Biochemist: The target is an RRM domain-containing protein from Trypanosoma.

Target sequence: MSNRVCIRCPNSVSDEQALLRICSSFGDITDFSLLNSTSGSTTECAFQVEYEEAEDAVAAAGNMNGMEFDGSHLRVFVMRTGK

Starting antibody Fv: VH: QVQLPESGPRLVKPSETLSLTCSVSGESIGSGFELLTWIRQHPGKGLEWIGNIDPKGGTKYSPSLKTRLTISIDTSKNQFYLRLNSATAADTAVYYCARLIVTISKIKGKFHLSSVWGQGTTVTVSS VL: DIVMTQSPLSLPVTPGEPASISCRSSQSLLYGKYKNLIDWYLQKPGQSPQLLIYLVSKRASGVPDRFSGSGSGTYFTLKISRVEAEDVGVYYCMQILQSQPTFGQGTKVEIK

The two are predicted to dock like this:
């Protein structure tokens, strides 16, 4: 089970600060990256966030998936490990 | 240490443009998710948000000021700027720049959120 | 437009006693159903504001544990379990929904 969450957004994310704040509210973050997307994508992550605890990653994905953000709905899921 | 000194003329005549510079030192602007913000405080009053700019140049302005307001950024100089056209006495205030919602370096392997404010500069709009 | 309303606006306190400040928003500060985005700042006399509490209840670095925050939806509270002389100043609640900060009017805390 990964501690890492992928966030996909159909539109370009214009409020990255709000996403970071929301993600921070689910637990301690050990890594994050903004993946460059000048346009939205349903197949690529806009953000990747790693939590210290895997259960916080699960809570983040469960609460944020389908959330309305910037006029569209986020797709948020726990990433699979490389095994 | 991150510092955000504000600079610009302390006295502005009515109808002229109020122009301020925020010079950021200690860390580069334009990395991460910081919100680069101008805030003012009228004499004896509370804090009033003016506007902000993100590292990609996207701006948001207070509705009461937006018709007169321009905020811009120069990442190569590590500076961002406030221009408020057609100044009136009602624009007299202490002006702060700030980096809101900045992710600071890891502490014990965990990221923390913080903000950093400048010392503020008093601008008086008077004949 | 979101309006943040603080109460009280003036709070004289006796050192060693608890203090409580409330902040009410004109609309819910949840992103979707589950998270609030409210921060608290302290502006000590002659100083610029400094972050005290972020995300409702998380203490900023260096903030003593006598400070605590709570609340959800439209109503939020900052508590000081035992006020010290260094805690005087003006306390502001703030929200940043859609990257648009809005401050409360401020609560002036002073020793009586």
């Amino acid at each position: 089970m990964s501690n890492r969450v992928c966030i996909r957004c159909p539109n370009s994310v214009s409020d990255e600060q709000a996403l970071l704040r929301i993600c921070s509210s689910f637990g301690d973050i050990t890594d994050f990256s903004l993946l460059n997307s000048t346009s939205g994508s349903t197949t690529e992550c806009a953000f990747q966030v790693e939590y210290e605890e895997a259960e916080d990653a699960v809570a983040a994905a469960g609460n944020m998936n389908g959330m309305e953000f910037d006029g569209s709905h986020l797709r948020v899921f726990v990433m699979r490990t490389g095994k | 240490q991150v510092q955000l000194p504000e600079s610009g003329p302390r006295l502005v005549k009515p109808s002229e443009t109020l122009s301020l510079t925020c010079s950021v030192s200690g860390e580069s602007i334009g990395s991460g998710f910081e919100l680069l913000t101008w805030i003012r405080q009228h004499p004896g009053k509370g804090l009033e948000w003016i506007g902000n700019i993100d590292p990609k140049g996207g701006t948001k302005y207070s509705p009461s000021l937006k018709t007169r307001l321009t905020i811009s950024i120069d990442t190569s100089k590590n500076q961002f700027y406030l221009r408020l056209n057609s100044a009136t006495a009602a624009d007299t205030a202490v002006y702060y720049c700030a980096r809101l919602i900045v992710t600071i370096s890891k502490i014990k392997g965990k990221f923390h959120l913080s903000s950093v404010w400048g010392q503020g500069t008093t601008v008086t709009v008077s004949s | 437009d979101i309006v943040m309303t603080q109460s009280p606006l003036s709070l004289p306190v006796t050192p060693g006693e608890p203090a409580s400040i409330s902040c009410r928003s004109s609309q819910s500060l949840l992103y979707g159903k589950y998270k609030n985005l409210i921060d608290w700042y302290l502006q000590k006399p002659g100083q610029s504001p400094q972050l005290l509490i972020y995300l409702v209840s998380k203490r900023a670095s260096g903030v003593p544990d006598r400070f605590s925050g709570s609340g959800s939806g439209t109503y939020f509270t900052l508590k000081i379990s035992r006020v010290e002389a260094e805690d005087v100043g003006v306390y502001y609640c703030m929200q940043i929904l859609q990257s648009q900060p809005t401050f409360g009017q401020g609560t002036k805390v002073e020793i009586k």

Structural biologist: All structures and outcomes here are computed, not measured, with each change judged by how its predicted interface scores.

Biochemist: Numbering each chain sequentially, the first mutant has L to H at position 35 of VH and K to R at position 58 of VL. What happens?

Structural biologist: Predicted binding is reduced. Originally, VH L35 rests against target Q17, and VL K58 hydrogen-bonds to the backbone of target S24. The mutant cannot be placed reliably, so its contacts offer no explanation.

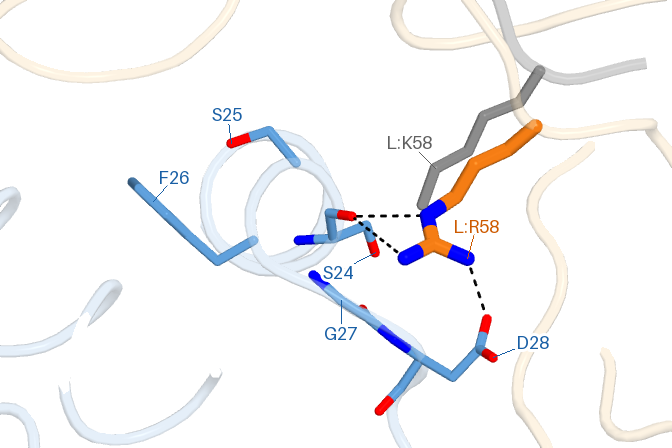
K to R at position 58 of VL near target S24 to D28, with the old side chain gray, the new one orange and target residues blue. Throughout, dashed lines are the polar contacts of just the one model drawn; the discussion ignores those that don't recur across predictions.

Biochemist: What about F to Y at position 111 and L to N at position 113, both in VH?

Structural biologist: The pair is computed to be unfavorable. In CDR-H3, VH F111 forms a backbone hydrogen bond with target I29 and lies against target T30 and F32, while VH L113 grazes target L20, R21 and S24. Added polarity may suit this partly nonpolar patch poorly, but the new pose is uncertain.

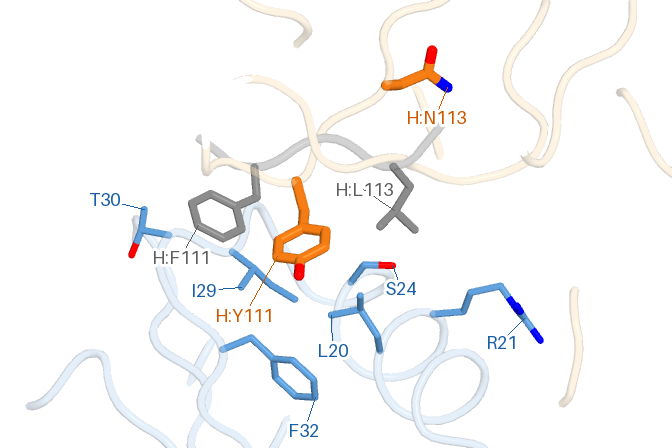
VH swaps F to Y at position 111 and L to N at position 113, with target L20, R21, I29 and F32.

Biochemist: And VH with I to E at position 101 and F to W at position 111?

Structural biologist: That is inferior by the score. VH I101 sits against target Q17 and R21, where glutamate might bury a charge, and tryptophan could crowd the site of VH F111. Without a dependable pose, both ideas are conjecture.

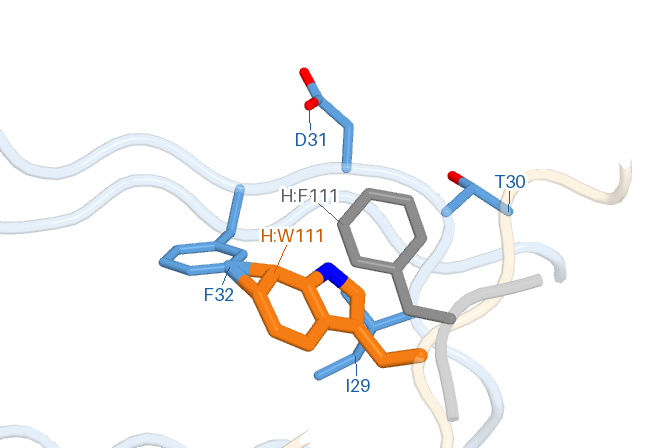
F to W at position 111 of VH, beside target I29 to F32.

Biochemist: Suppose VH takes F to L at position 33, V to W at position 102 and K to F at position 110.

Structural biologist: This is expected to reduce affinity. It replaces VH F33, which contacts target E16, L20, F32, L34 and F47, and VH K110, which forms salt bridges with target D28 and E52. VH V102 has no stable contact to lose. The mutant's placement is unclear, and no single swap can be blamed.

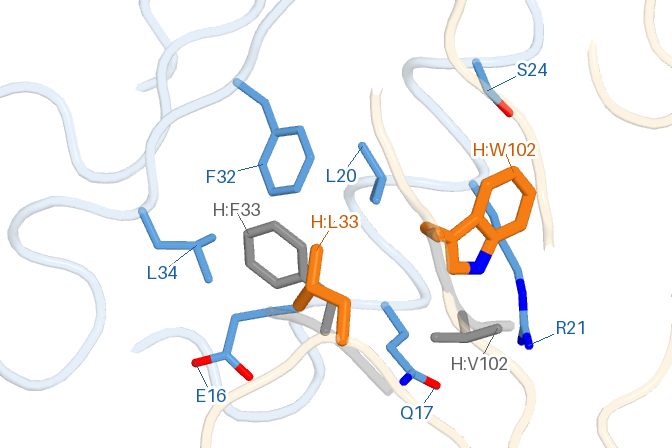
VH swaps F to L at position 33 and V to W at position 102, with target E16, Q17, L20 and R21.

Biochemist: In VL, how do I to H at position 96 and S to H at position 99 fare?

Structural biologist: They are computed to be unfavorable, so the start remains the best design so far. VL I96 brushes target R21, and VL S99 hydrogen-bonds to target D15. Two imidazole rings may fit CDR-L3 poorly, though no trustworthy pose supports that.

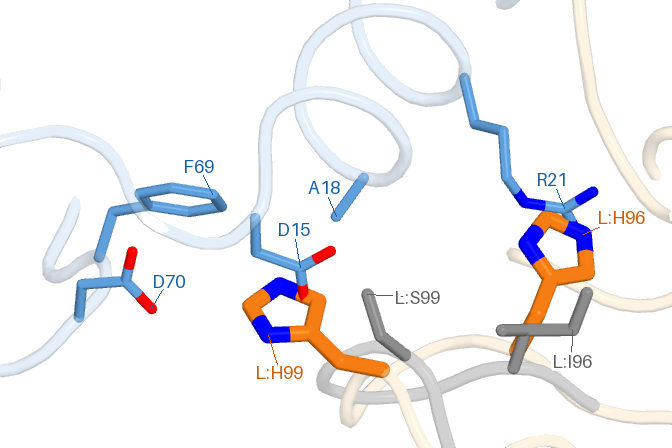
VL swaps I to H at position 96 and S to H at position 99, overlaid on the earlier pose near target D15, A18 and R21.

Biochemist: What follows from L to H at position 35 and I to Y at position 104, both in VH?

Structural biologist: Predicted binding is greatly improved, making this the best design so far. The new side chains hardly explain it: VH H35 trades leucine's packing against target Q17 for a light touch on target D15, and VH Y104 just reaches target T30, where isoleucine has no steady partner.

The benefit may be indirect. VH K60 gains a salt bridge to target D15, and VH V102 gains a backbone hydrogen bond to target Q17 and contact with target R21. Meanwhile, VH K106 and VL S99 lose hydrogen bonds to target T30 and D15, respectively, and VH K110 stops packing against target E52.

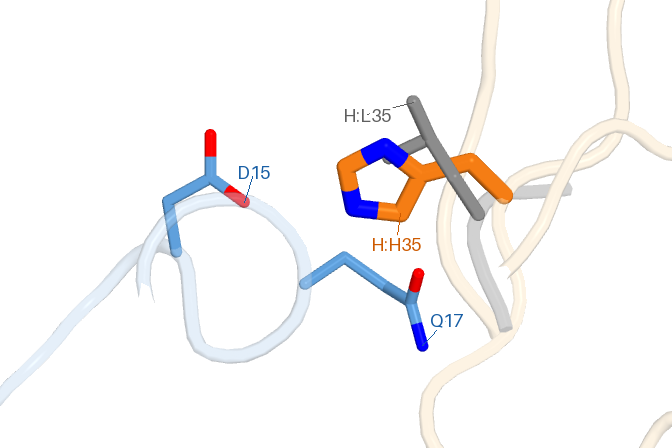
L to H at position 35 of VH, with target D15 and Q17.

Biochemist: From there, VH gets P to V at position 55 and V to W at position 102. The result?

Structural biologist: It is superior by the score, and both swaps carry forward. VH W102 keeps valine's backbone hydrogen bond to target Q17 and its contacts with target L20 and R21, and extends to target S24. The broad indole plausibly helps, although it is not tested alone. VH position 55 makes no lasting contact either way. Elsewhere, VL S99 regains its bond to target D15, while losses include the bond from VL K58 to target S24.

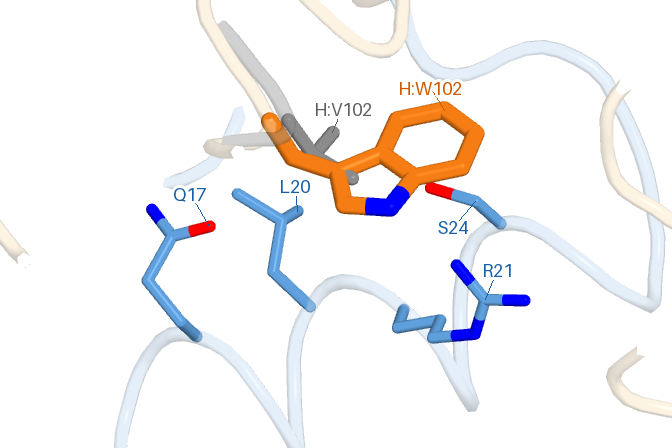
V to W at position 102 of VH, with target Q17, L20, R21 and S24.

Biochemist: How about I to V at position 101 and F to I at position 111 in VH?

Structural biologist: They are expected to reduce affinity and are dropped. VH V101 still meets target Q17. VH F111 by now spans target L20 and I29 through F32, whereas isoleucine keeps the backbone bond but covers only target I29 and F32. That suggests the ring's breadth matters.

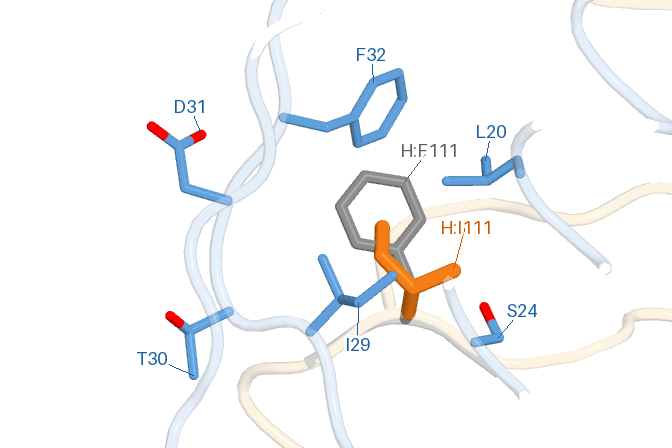
F to I at position 111 of VH, with target L20 and I29 to F32.

Biochemist: Take F to L at position 33 and L to I at position 100 in VH, plus Y to V at position 34 in VL.

Structural biologist: The combination is expected to enhance affinity and becomes the best design so far. VH F33 only skims target Q17 at this stage, while leucine makes a backbone hydrogen bond to it and leans on target E16. VH position 100 stays marginal. VL V34 keeps tyrosine's contacts with target I22 and M67 but gives up target S25 and F26, so a small hydrophobe seems sufficient there. VL L37 also shifts its packing from target R21 to S25. The credit cannot be divided among the swaps.

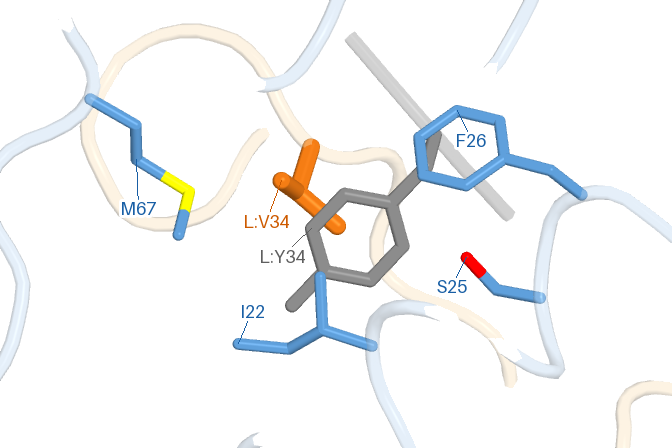
Y to V at position 34 of VL, with target I22, S25, F26 and M67.

Biochemist: What do K to R at position 58 and I to V at position 96 do in VL?

Structural biologist: Predicted binding is essentially unchanged, and neither is kept. VL R58 preserves lysine's salt bridge to target D28 and adds a hydrogen bond to the backbone of target S24. VL V96 still touches target R21. VL L37 loses its hold on target R21 and S25, perhaps offsetting the gains.

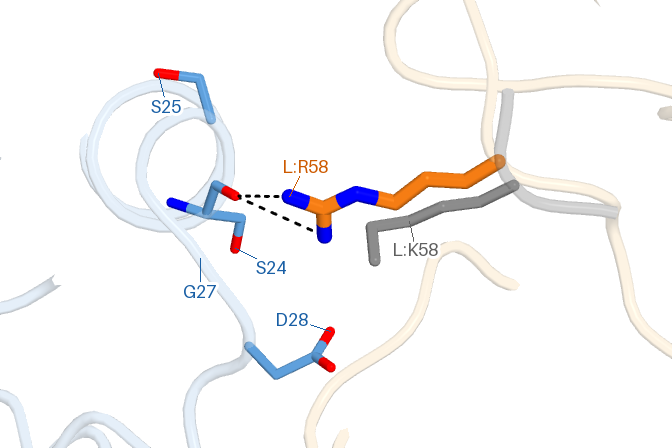
K to R at position 58 of VL, with target S24 and D28.

Biochemist: And I to L at position 100 of VH with K to Q at position 58 of VL?

Structural biologist: This mutant is inferior by the score. Neutral VL Q58 loses the salt bridge to target D28 and finds no replacement, a likely cost. The VH reversion also removes a faint contact with target Q17 and may contribute.

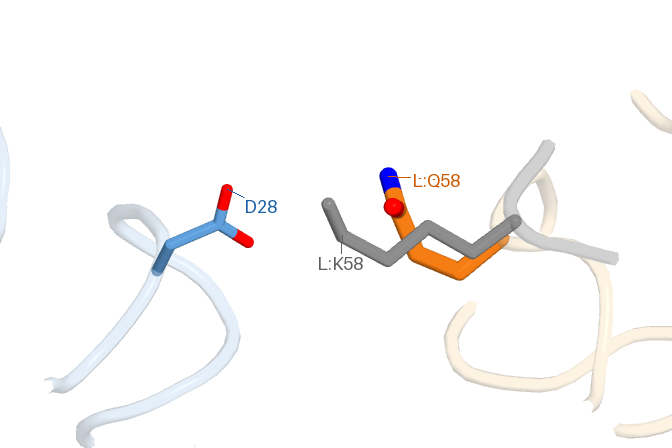
K to Q at position 58 of VL, with target D28.

Biochemist: Consider L to F at position 33 and H to F at position 35 in VH, with Y to I at position 31 in VL.

Structural biologist: They are computed to be strongly unfavorable. Beforehand, VH L33 and H35 engage target E16 and Q17 between them, and VL Y31 covers target I22 and M67. Disturbing both patches may be too much, but the prediction settles on no clear arrangement.

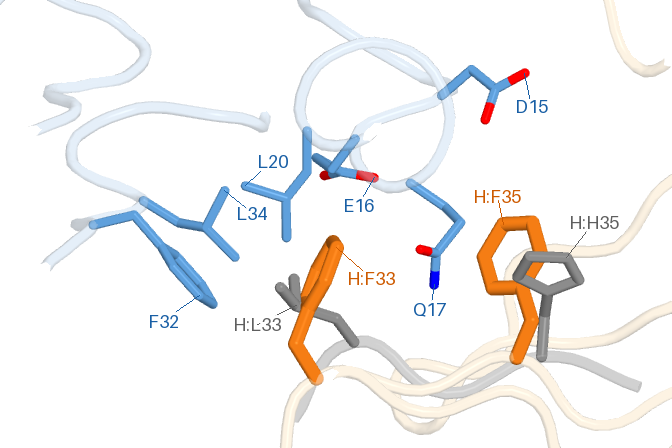
VH swaps L to F at position 33 and H to F at position 35, with target D15, E16 and Q17.

Biochemist: What of Y to L at position 104 in VH, with Y to L at position 31 and L to F at position 37 in VL?

Structural biologist: Predicted binding is sharply reduced, and the antibody shifts. VL position 31 leaves the hydrophobic target residues I22 and M67 for S25. VL F37 lies against target R21 without leucine's backbone hydrogen bond. VH position 104 goes from grazing target T30 to contacting target D31 and F32, but VH K60 loses its salt bridge and VH W102 loses target L20 and S24. The new contacts apparently cannot repay those losses.

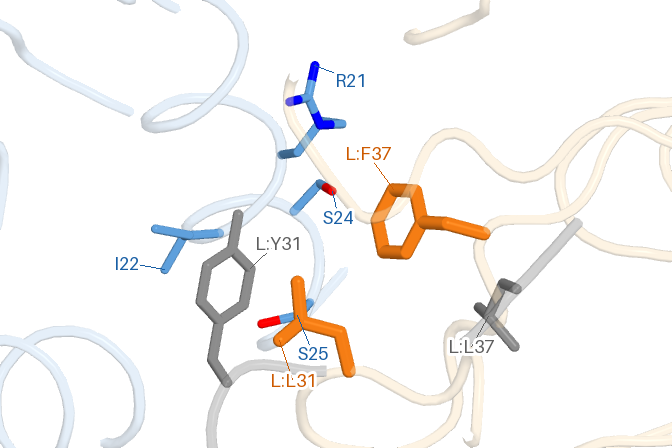
VL swaps Y to L at position 31 and L to F at position 37 near target R21, I22 and S25, with the old binder overlaid on the new pose.

Biochemist: How does K to F at position 110 of VH fare alongside K to R at position 58 of VL?

Structural biologist: It is about equal by the score, so the best design so far stands. VH F110 stays against target D28 but cannot form lysine's salt bridge. VL R58 maintains its own bridge to that aspartate and adds a bond to the backbone of target S24. One positive partner may be enough.

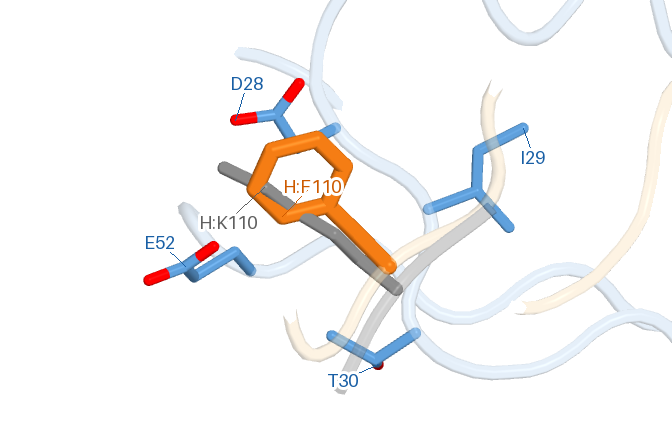
K to F at position 110 of VH, with target D28 and E52.

Biochemist: And D to N at position 54 with G to R at position 109, in VH?

Structural biologist: Expected affinity is much the same, and neither carries forward. VH N54 turns a glancing contact with target S14 into a hydrogen bond to its backbone, while VH R109, like glycine, hardly reaches target T30. A new hydrogen bond may gain little when it replaces one to water.

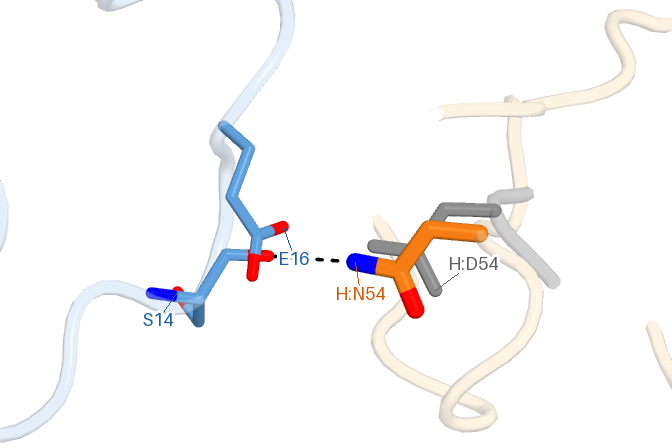
D to N at position 54 of VH, with target S14 and E16.

Biochemist: What if VH pairs G to R at position 109 with L to D at position 113?

Structural biologist: That is far inferior by the score, with no reliable pose. Since the previous mutant tolerates VH R109, suspicion falls on the aspartate. VH L113 only brushes target R21, so its role may be to support the loop.

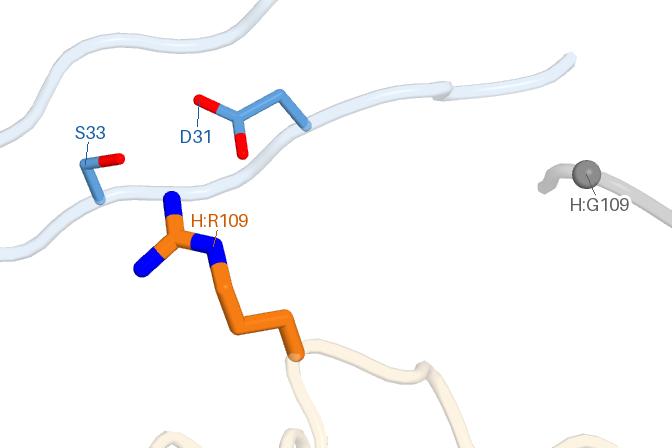
G to R at position 109 of VH, overlaid on the earlier pose near target D31 and S33.

Biochemist: How about L to M at position 33 and L to V at position 113, also in VH?

Structural biologist: These are expected to reduce affinity greatly. VH M33 keeps target E16 and reaches target F32, but loses the backbone bond to target Q17. VH V113 loses the slight touch on target R21, and VL K58 no longer bridges to target D28. The lost polar links may outweigh the added packing, and either swap could be responsible.

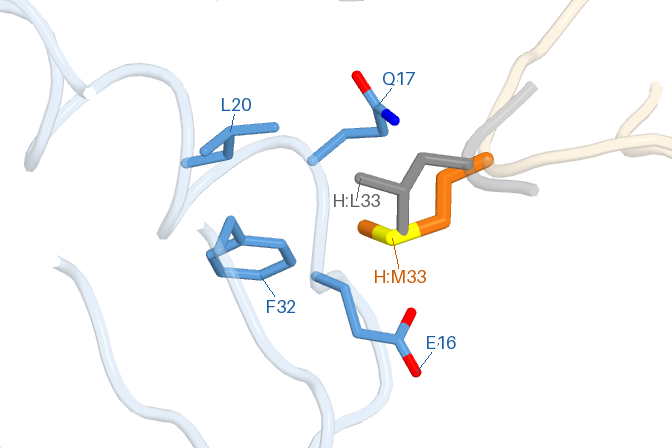
L to M at position 33 of VH, with target E16, Q17 and F32.

Biochemist: What happens with K to Y at position 56 and F to G at position 111 in VH, plus I to F at position 96 in VL?

Structural biologist: The set is computed to be highly unfavorable. VH G111 retains the backbone bond to target I29 but loses all the ring's packing, probably a major cost. VH position 56 stays peripheral, near target E16. VL F96 adds target A18 to its contact with target R21, while VH W102 and VL L37 lose contacts with that arginine, possibly through crowding.

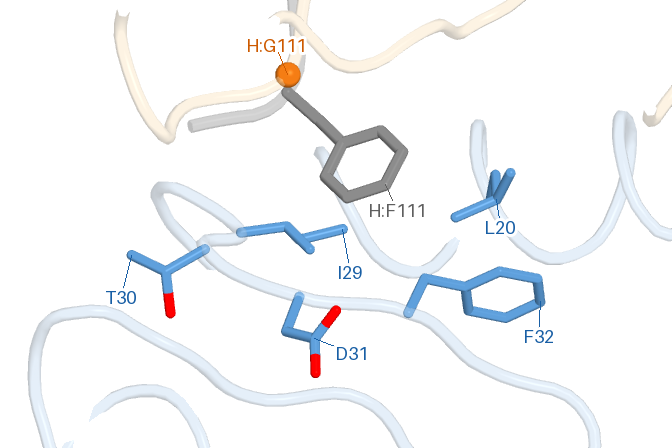
F to G at position 111 of VH, with target L20 and I29 to F32.

Biochemist: Which design is best overall?

Structural biologist: The one carrying VH L33, H35, V55, I100, W102 and Y104, with VL V34. Its predicted binding is greatly improved over the start, and its interface is modelled with confidence.

Final sequence: VH: QVQLPESGPRLVKPSETLSLTCSVSGESIGSGLEHLTWIRQHPGKGLEWIGNIDVKGGTKYSPSLKTRLTISIDTSKNQFYLRLNSATAADTAVYYCARIIWTYSKIKGKFHLSSVWGQGTTVTVSS VL: DIVMTQSPLSLPVTPGEPASISCRSSQSLLYGKVKNLIDWYLQKPGQSPQLLIYLVSKRASGVPDRFSGSGSGTYFTLKISRVEAEDVGVYYCMQILQSQPTFGQGTKVEIK

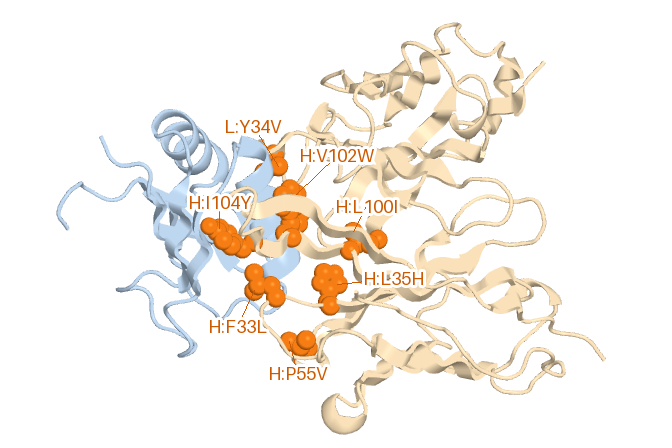
The whole final complex, with the target pale blue, the binder pale orange and side chains that differ from the start as orange spheres.

Biochemist: So what does this target want from a binder?

Structural biologist: The predictions favor two broad aromatics in CDR-H3: VH W102 against the target helix at L20, R21 and S24, and VH F111 across target I29 to F32. Target I22 and M67 take nonpolar cover from the ring of VL Y31 and the compact VL V34. VH L33, H35 and I101 gather around target Q17, with backbone hydrogen bonds from VH L33 and W102.

They also favor complementary charges: VH K60 for target D15, VL D39 for target R21, and a positive residue at VL position 58 for target D28, where VH K110 appears more dispensable.

Because the swaps come in groups, the cautions are inferences. The predictions favor leaving VH F111 and L113 alone, since every mutant replacing either fares worse, even though VH L113 makes little direct contact. They also argue against trading VL Y31 for an aliphatic residue, neutralizing VL K58, or putting rings at VL positions 37 and 96 beside target R21.